The binder covers a largely hydrophobic surface on a bacterial regulatory protein of the ArsR family, from Pseudomonadota. Leucine-rich helices from near both ends of the target chain form this patch, with loops and charged side chains around its rim.

Target sequence: MSEKTTHPSVEEIELSAVLAALVDAKRRYIVQEFLKLEKGTERHCSAFNLNLSKATTSHHFRKLREAGLISQTDLGNRSVATLRYDDIEQRFPGLLALIANEDNDGVTS

The starting design is a 69-residue helical minibinder: QKKLSEAEAKAQVRLLKKMIERAKKASPKERRELIELARDFLAALKKKTDNTEKYADVEREIEKLAKEQ

Co-folded model of the target and the binder:
Amino acid sequence: MSEKTTHPSVEEIELSAVLAALVDAKRRYIVQEFLKLEKGTERHCSAFNLNLSKATTSHHFRKLREAGLISQTDLGNRSVATLRYDDIEQRFPGLLALIANEDNDGVTS
Amino acid sequence: QKKLSEAEAKAQVRLLKKMIERAKKASPKERRELIELARDFLAALKKKTDNTEKYADVEREIEKLAKEQ
Repeated sequence: MSEKTTHPSVEEIELSAVLAALVDAKRRYIVQEFLKLEKGTERHCSAFNLNLSKATTSHHFRKLREAGLISQTDLGNRSVATLRYDDIEQRFPGLLALIANEDNDGVTS
Repeated sequence: QKKLSEAEAKAQVRLLKKMIERAKKASPKERRELIELARDFLAALKKKTDNTEKYADVEREIEKLAKEQ
């Protein structure tokens, strides 16, 4: 089946949507994990050790994608994502640093 | 851990103020969520900043909104 995953253009990324996506601590943890990686690194959604169902994990990645925080490619039976670092820094300079500085102790076990 | 410069801290205060302004316009549920997010970010910023007086005004705004919910 053809992939129809959509992403906002960089100019369509809105602060309110980004903040709504970030109210959930597990979504902030996902972004923090991407920030530890070399920019542009792709990760399977299952790589984040979230201890969540497949459906719940997929929901979190969809919220991040729709807000413009990640770029996601559906490969049929799995999905890969990367952080849209340059787009977010262009739109909201300093936001990713704010997320990176947050303590996330206890989000995963 | 590296401490934030004065310029970096000012930039982060501006972001927190934008979060506060959106919380003022949000539904009650979204406002509660944004207040908690702002508190989490502010706590992290204080750990990375030597002189936290620059956060005093934004902290008062966050706590005022928290009492109004």

All structures and binding outcomes here are computer predictions, and none has been measured. The binder's first helix lies against target Leu15, Leu19, Leu95 and Leu98, while its second reaches from target Val23 to Asp103. Each mutant is built on and compared with the parent sequence, meaning the best design up to that point. Mutated residues always belong to the binder.

The first mutant has phenylalanine in place of Leu34, which grazes target Leu19 and Val23 from the second helix, and lysine in place of Ala56, a third-helix residue with no lasting target contact. It seems from the prediction to bind far less strongly than the parent sequence. No reliable bound arrangement emerges. The ring may be too bulky for position 34, though the lysine could also contribute.

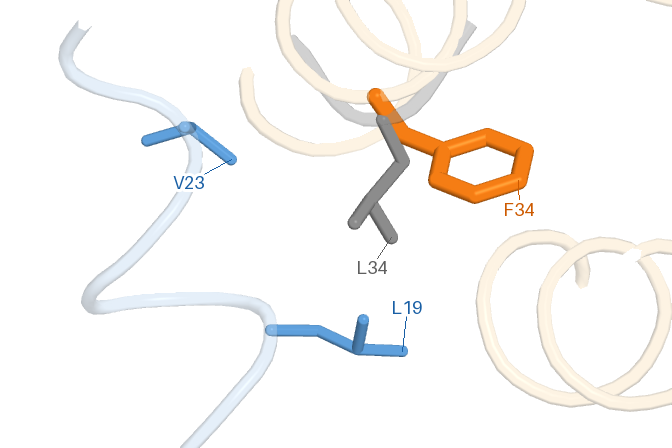
Phenylalanine in place of Leu34, overlaid on the parent's pose near target Leu19 and Val23, with the old side chain gray, the new one orange and target residues blue. In every panel, a dashed line is a polar contact in that particular model; a bond that most other predictions lack is treated as absent in the text.

The next mutant combines valine in place of Leu15, phenylalanine in place of Leu34 and serine in place of Leu37. Binder Leu15 rests on target Leu95, and binder Leu37 on target Leu22 and Arg28. Relative to the parent sequence, this is predicted to be a much poorer binder. Its placement is uncertain. Shrinking two leucines plausibly removes hydrophobic cover, and the phenylalanine remains suspect.

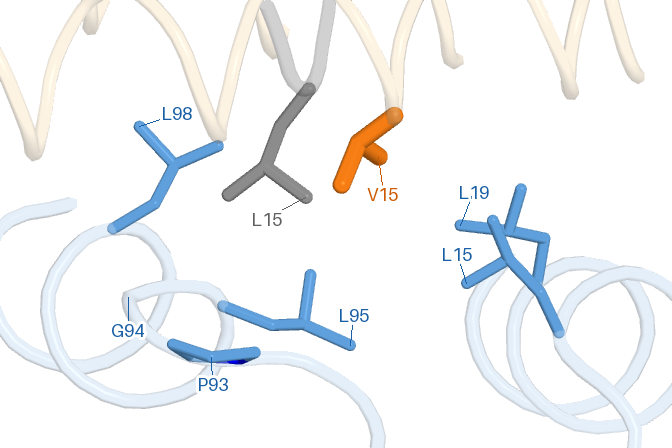
Valine in place of binder Leu15, with target Leu15, Leu19, Leu95 and Leu98.

Another mutant carries glutamate in place of Arg22, leucine in place of Phe41 and glycine in place of Ala44. The old residues meet target Leu15 and Ser16, Leu98 and Ile99, and Asn101, respectively. The change greatly helps predicted binding, and this becomes the parent sequence. Binder Glu22 lies on target Leu19, Leu41 keeps the ring's partners, and Gly44 only brushes target Asn101. Binder Gln12 moves its hydrogen bond from the target's Gly94 backbone to Asn101. Smaller side chains may let the helices seat better, but no single mutation can be credited.

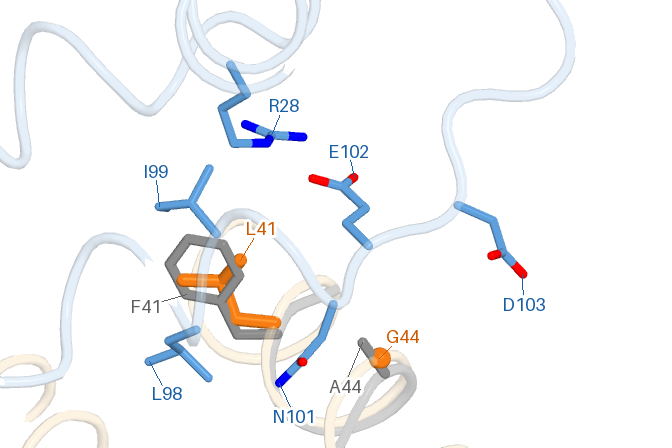
Leucine in place of Phe41 and glycine in place of Ala44, with target Leu98, Ile99 and Asn101.

Modeled next are phenylalanine in place of Glu22, which touches target Leu19, and proline in place of Lys48, which touches target Asn101. They appear to impair predicted binding severely. Phe22 spreads across target Leu15, Ser16 and Leu19, while Pro48 makes no lasting contact. Proline lacks a backbone amide hydrogen and probably disturbs the second helix.

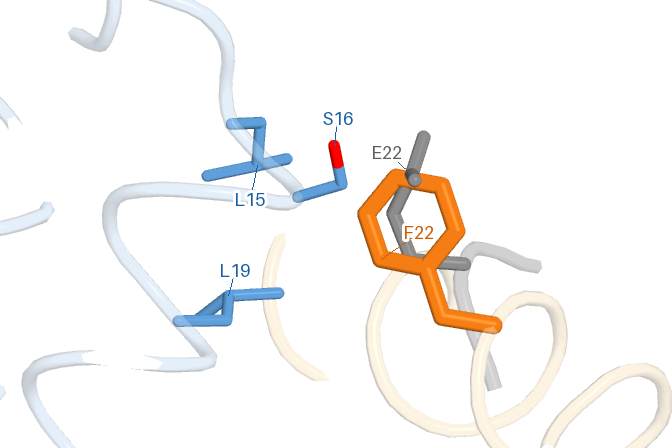
Phenylalanine in place of Glu22, with target Leu15, Ser16 and Leu19.

Arginine in place of Lys18, which leans on target Leu15, comes with isoleucine in place of Leu34, which now leans on target Leu19. In the model, this mutant seems to bind more strongly than the parent sequence, and both mutations are carried forward. Arg18 hydrogen bonds to the backbone of target Arg91, and Ile34 stays on target Leu19. Binder Gln12 gains packing against target Gly94 and Ala97, and binder Leu15 against target Phe92. Arginine's long reach may tie the first helix to this loop, although its effect is not separated from isoleucine's.

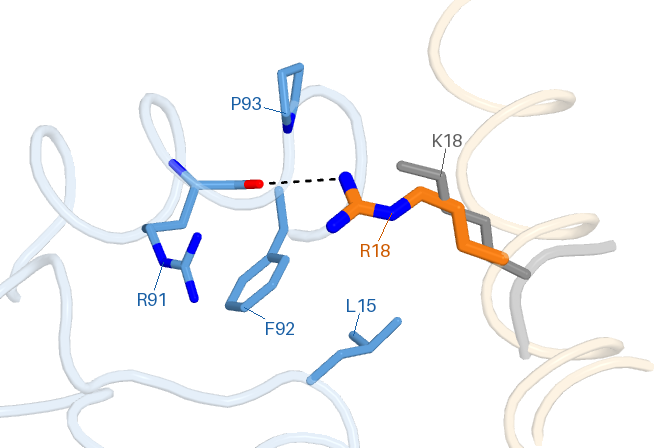
Arginine in place of Lys18, with target Leu15, Arg91, Phe92 and Pro93.

The following mutant has valine in place of Ala11, arginine in place of Gln12 and isoleucine in place of Ala23. Ala11 skims target Pro93 and Gly94, Gln12 engages target Gly94, Ala97, Leu98 and Asn101, and Ala23 has no regular partner. Relative to the parent sequence, it is predicted to be a roughly equivalent binder, and it is not kept. Val11 meets target Pro93, Arg12 retains only target Leu98, and Ile23 stays off the interface. New packing elsewhere may offset the lost hydrogen bond.

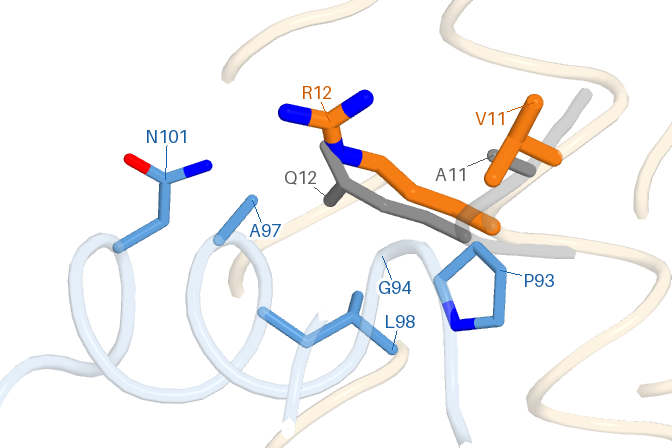
Arginine in place of Gln12 and valine in place of Ala11, with target Pro93, Gly94, Leu98 and Asn101.

Glutamine in place of Glu22, now against target Leu15 and Leu19, is paired with threonine in place of Leu41, which covers target Leu98 and Ile99. The change badly hurts computed binding, and no dependable complex forms. Threonine is short, polar and a weak helix former, making it the likelier cause.

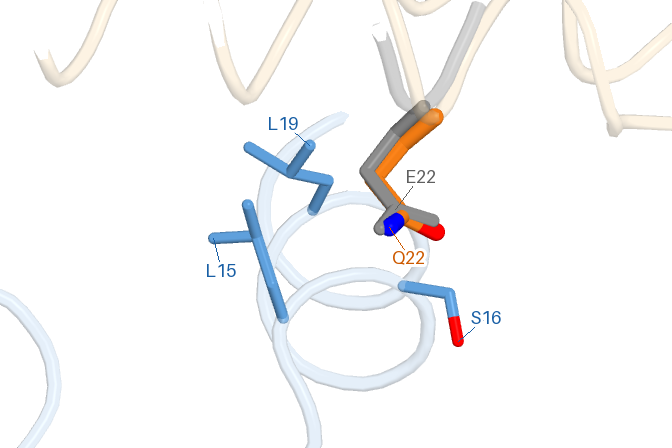
Glutamine in place of Glu22, with target Leu15, Ser16 and Leu19.

The next case models arginine in place of Gln12, the partner of target Asn101, and phenylalanine in place of Leu41, over target Leu98 and Ile99. It appears to impair predicted binding. Arg12 lies on target Ala97 and Leu98 without the hydrogen bond, and Phe41 additionally reaches target Leu95. Since Arg12 is tolerated in an earlier combination, the ring probably fits less well despite its extra contact.

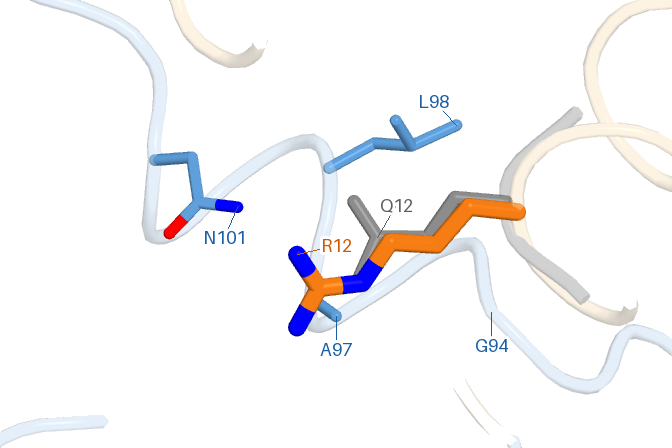
Arginine in place of Gln12, with target Gly94, Ala97, Leu98 and Asn101.

Alanine in place of Leu15 accompanies isoleucine in place of Leu16 and tryptophan in place of Leu45. All three leucines touch target Leu98, the last only lightly, and binder Leu15 also meets target Phe92, Gly94 and Leu95. This mutant is expected to bind less strongly than the parent sequence. Ala15 keeps only target Gly94, while Ile16 and Trp45 sit on target Leu98. Alanine likely leaves a hydrophobic hollow unfilled.

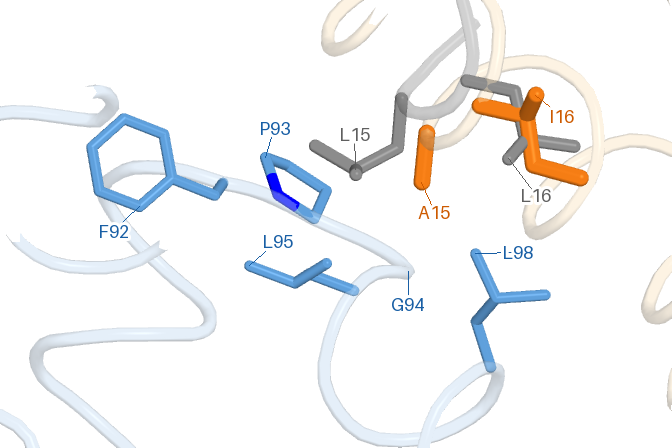
Alanine in place of binder Leu15 and isoleucine in place of Leu16, with target Phe92, Gly94, Leu95 and Leu98.

Methionine in place of Ala11, beside target Pro93 and Gly94, joins aspartate in place of Glu33, which rests on target Val23. Relative to the parent sequence, these mutations make a poorer predicted binder. Neither new residue holds a contact, and binder Gln12 lets go of target Gly94, Ala97 and Asn101. Aspartate may be too short to reach the valine.

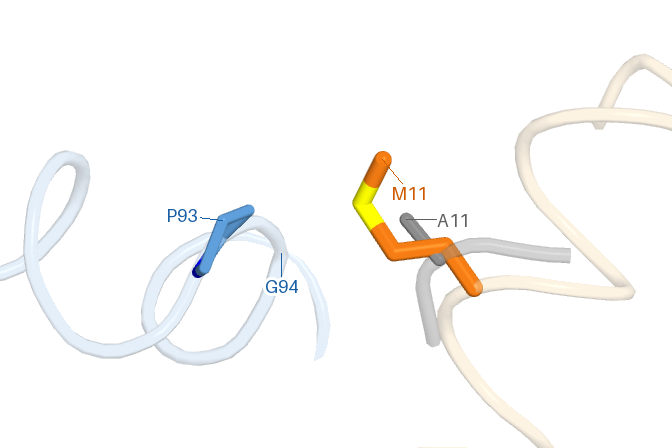
Methionine in place of Ala11, with target Pro93 and Gly94.

Another mutant has isoleucine in place of Gln12, which spans target Gly94 to Asn101, and tyrosine in place of Glu33, on target Val23. The change sharply hurts modeled binding. Tyr33 keeps the valine, but Ile12 disengages, and binder Leu15 loses target Phe92, Gly94 and Leu98. A branched residue at position 12 may unseat the first helix where flexible glutamine or arginine can adapt.

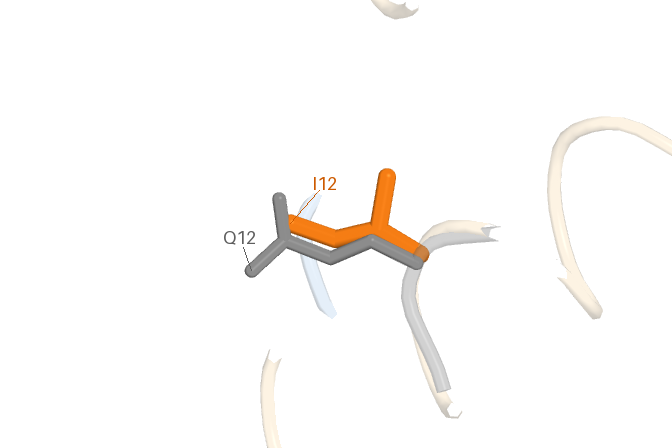
Isoleucine in place of Gln12, with the parent overlaid on the mutant's pose and no target residue near enough to draw.

Modeled here are isoleucine in place of Leu16, glutamine in place of Arg18 and tyrosine in place of Leu41. Both leucines contact target Leu98, and the arginine bonds to target Arg91. Together the mutations appear to impair predicted binding greatly. Ile16 keeps its partner, Gln18 loses the backbone bond, and Tyr41 extends from target Leu98 and Ile99 to Glu102. The missing bond and the bulky ring may both contribute.

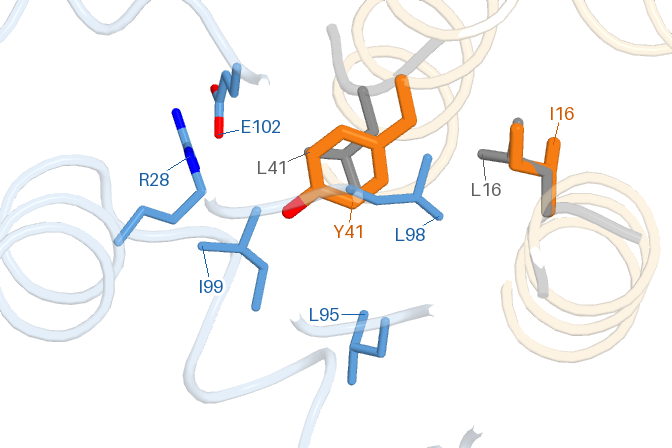
Tyrosine in place of Leu41 and isoleucine in place of Leu16, with target Leu98, Ile99 and Glu102.

Next come glutamate in place of Arg18, glutamine in place of Glu22 and tyrosine in place of Lys48. The old residues meet target Arg91, Leu15 and Leu19, and Asn101, respectively. The computed mutant seems to bind less strongly than the parent sequence. Gln22 and Tyr48 preserve those contacts, but Glu18 merely grazes target Leu15. Glutamate cannot donate arginine's hydrogen bond, which may explain the decline.

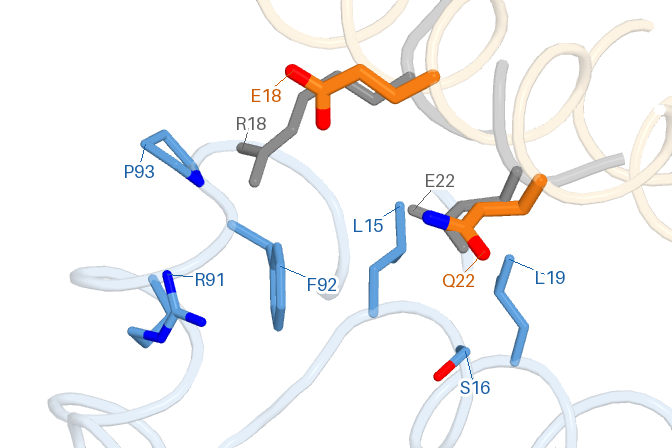
Glutamine in place of Glu22 and glutamate in place of Arg18, with target Leu15, Ser16, Leu19 and Arg91.

Isoleucine in place of Glu22 and methionine in place of Leu41, both facing target leucines, accompany serine in place of Asp40, which forms a salt bridge with target Arg28 close to the like-charged Glu102. Relative to the parent sequence, the result is a poorer binder in the model. Ile22 and Met41 maintain packing, and Ser40 hydrogen bonds to target Glu102. The salt bridge and binder Arg18's backbone bond disappear, perhaps outweighing any relief of repulsion.

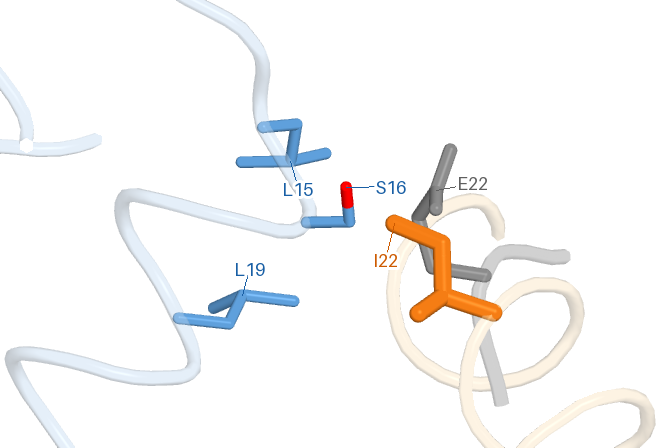
Isoleucine in place of Glu22, with target Leu15, Ser16 and Leu19.

A further mutant has alanine in place of Met19 and aspartate in place of Glu22, both on target Leu19, plus threonine in place of Leu45, which brushes target Leu98 and Asn101. The change hurts predicted binding. Thr45 gains a hydrogen bond to target Asn101, but Ala19 scarcely reaches target Leu19, and Asp22 shifts to target Ser16. Thinner cover of that leucine is a plausible cause.

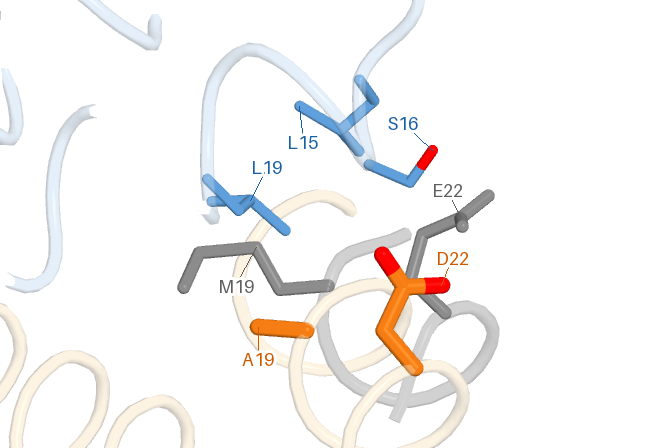
Aspartate in place of Glu22 and alanine in place of Met19, with target Leu15, Ser16 and Leu19.

This case models isoleucine in place of Ala11, near target Pro93 and Gly94, and tyrosine in place of Leu37, on target Leu22 and Arg28. It appears to impair computed binding. Ile11 remains marginal, Tyr37 adds target Glu102, and binder Gln12 switches its hydrogen bond back to target Gly94. The larger residues may nudge the binder out of position.

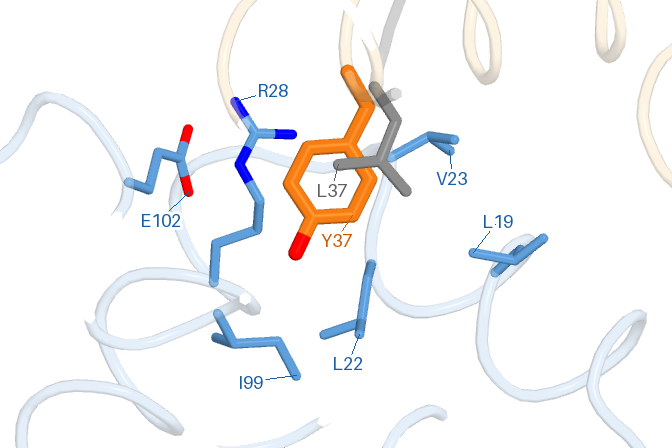
Tyrosine in place of Leu37, with target Leu22, Arg28 and Glu102.

Glutamate in place of Arg18, histidine in place of Leu37 and arginine in place of Lys48 alter the partners of target Arg91, Leu22 and Arg28, and Asn101, respectively. This mutant is predicted to bind far less strongly than the parent sequence. No trustworthy placement emerges, so contacts cannot explain the result, though losing both a hydrogen bond donor and a hydrophobic side chain could.

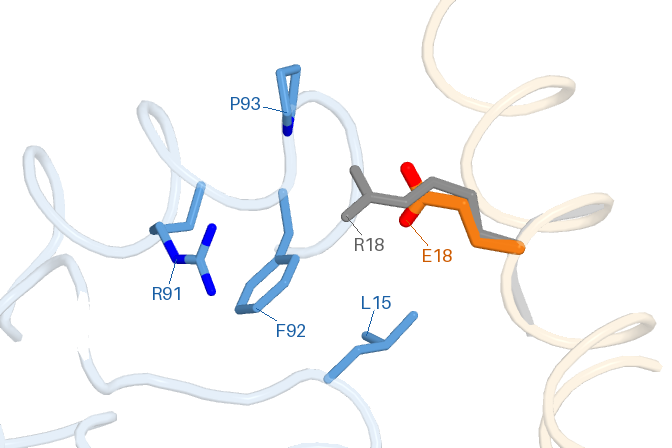
Glutamate in place of Arg18, overlaid on the parent's pose near target Leu15, Arg91, Phe92 and Pro93.

The best design overall has arginine in place of Lys18, glutamate in place of Arg22, isoleucine in place of Leu34, leucine in place of Phe41 and glycine in place of Ala44. Its interface is confidently modeled, and its predicted binding is far better than the starting design's.

Final sequence: QKKLSEAEAKAQVRLLKRMIEEAKKASPKERREIIELARDLLAGLKKKTDNTEKYADVEREIEKLAKEQ

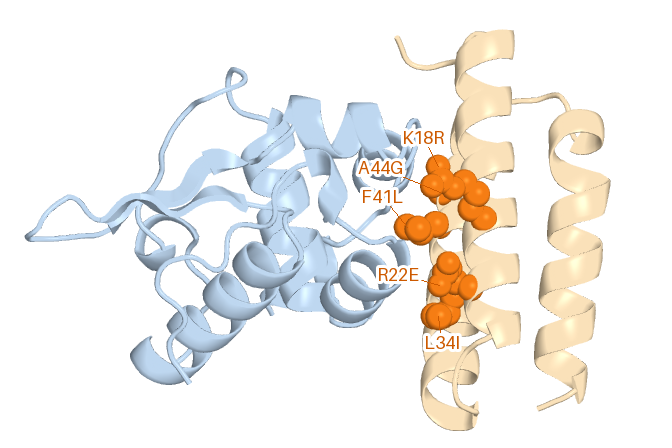
The final complex, with the target pale blue, the binder pale orange and side chains that differ from the start as orange spheres.

For this target, the predictions favor medium-sized hydrophobic side chains at the center: binder Leu15 against target Phe92, Leu95 and Leu98, binder Met19 and Ile34 on target Leu19, binder Leu37 on target Leu22, and binder Leu41 on target Leu98 and Ile99. Around them they favor long polar residues: binder Arg18 bonding to the target's Arg91 backbone, Gln12 reaching target Asn101, and Glu22 and Glu33 lying on target Leu19 and Val23. Binder Asp40 adds a salt bridge to target Arg28.

The predictions disfavor rings at binder positions 34, 37 and 41, small or polar residues in the hydrophobic center, isoleucine at 12, replacement of Arg18 and proline at 48. Extra contacts alone do not ensure better predicted binding. Because every mutant combines mutations, each single-position preference remains an inference.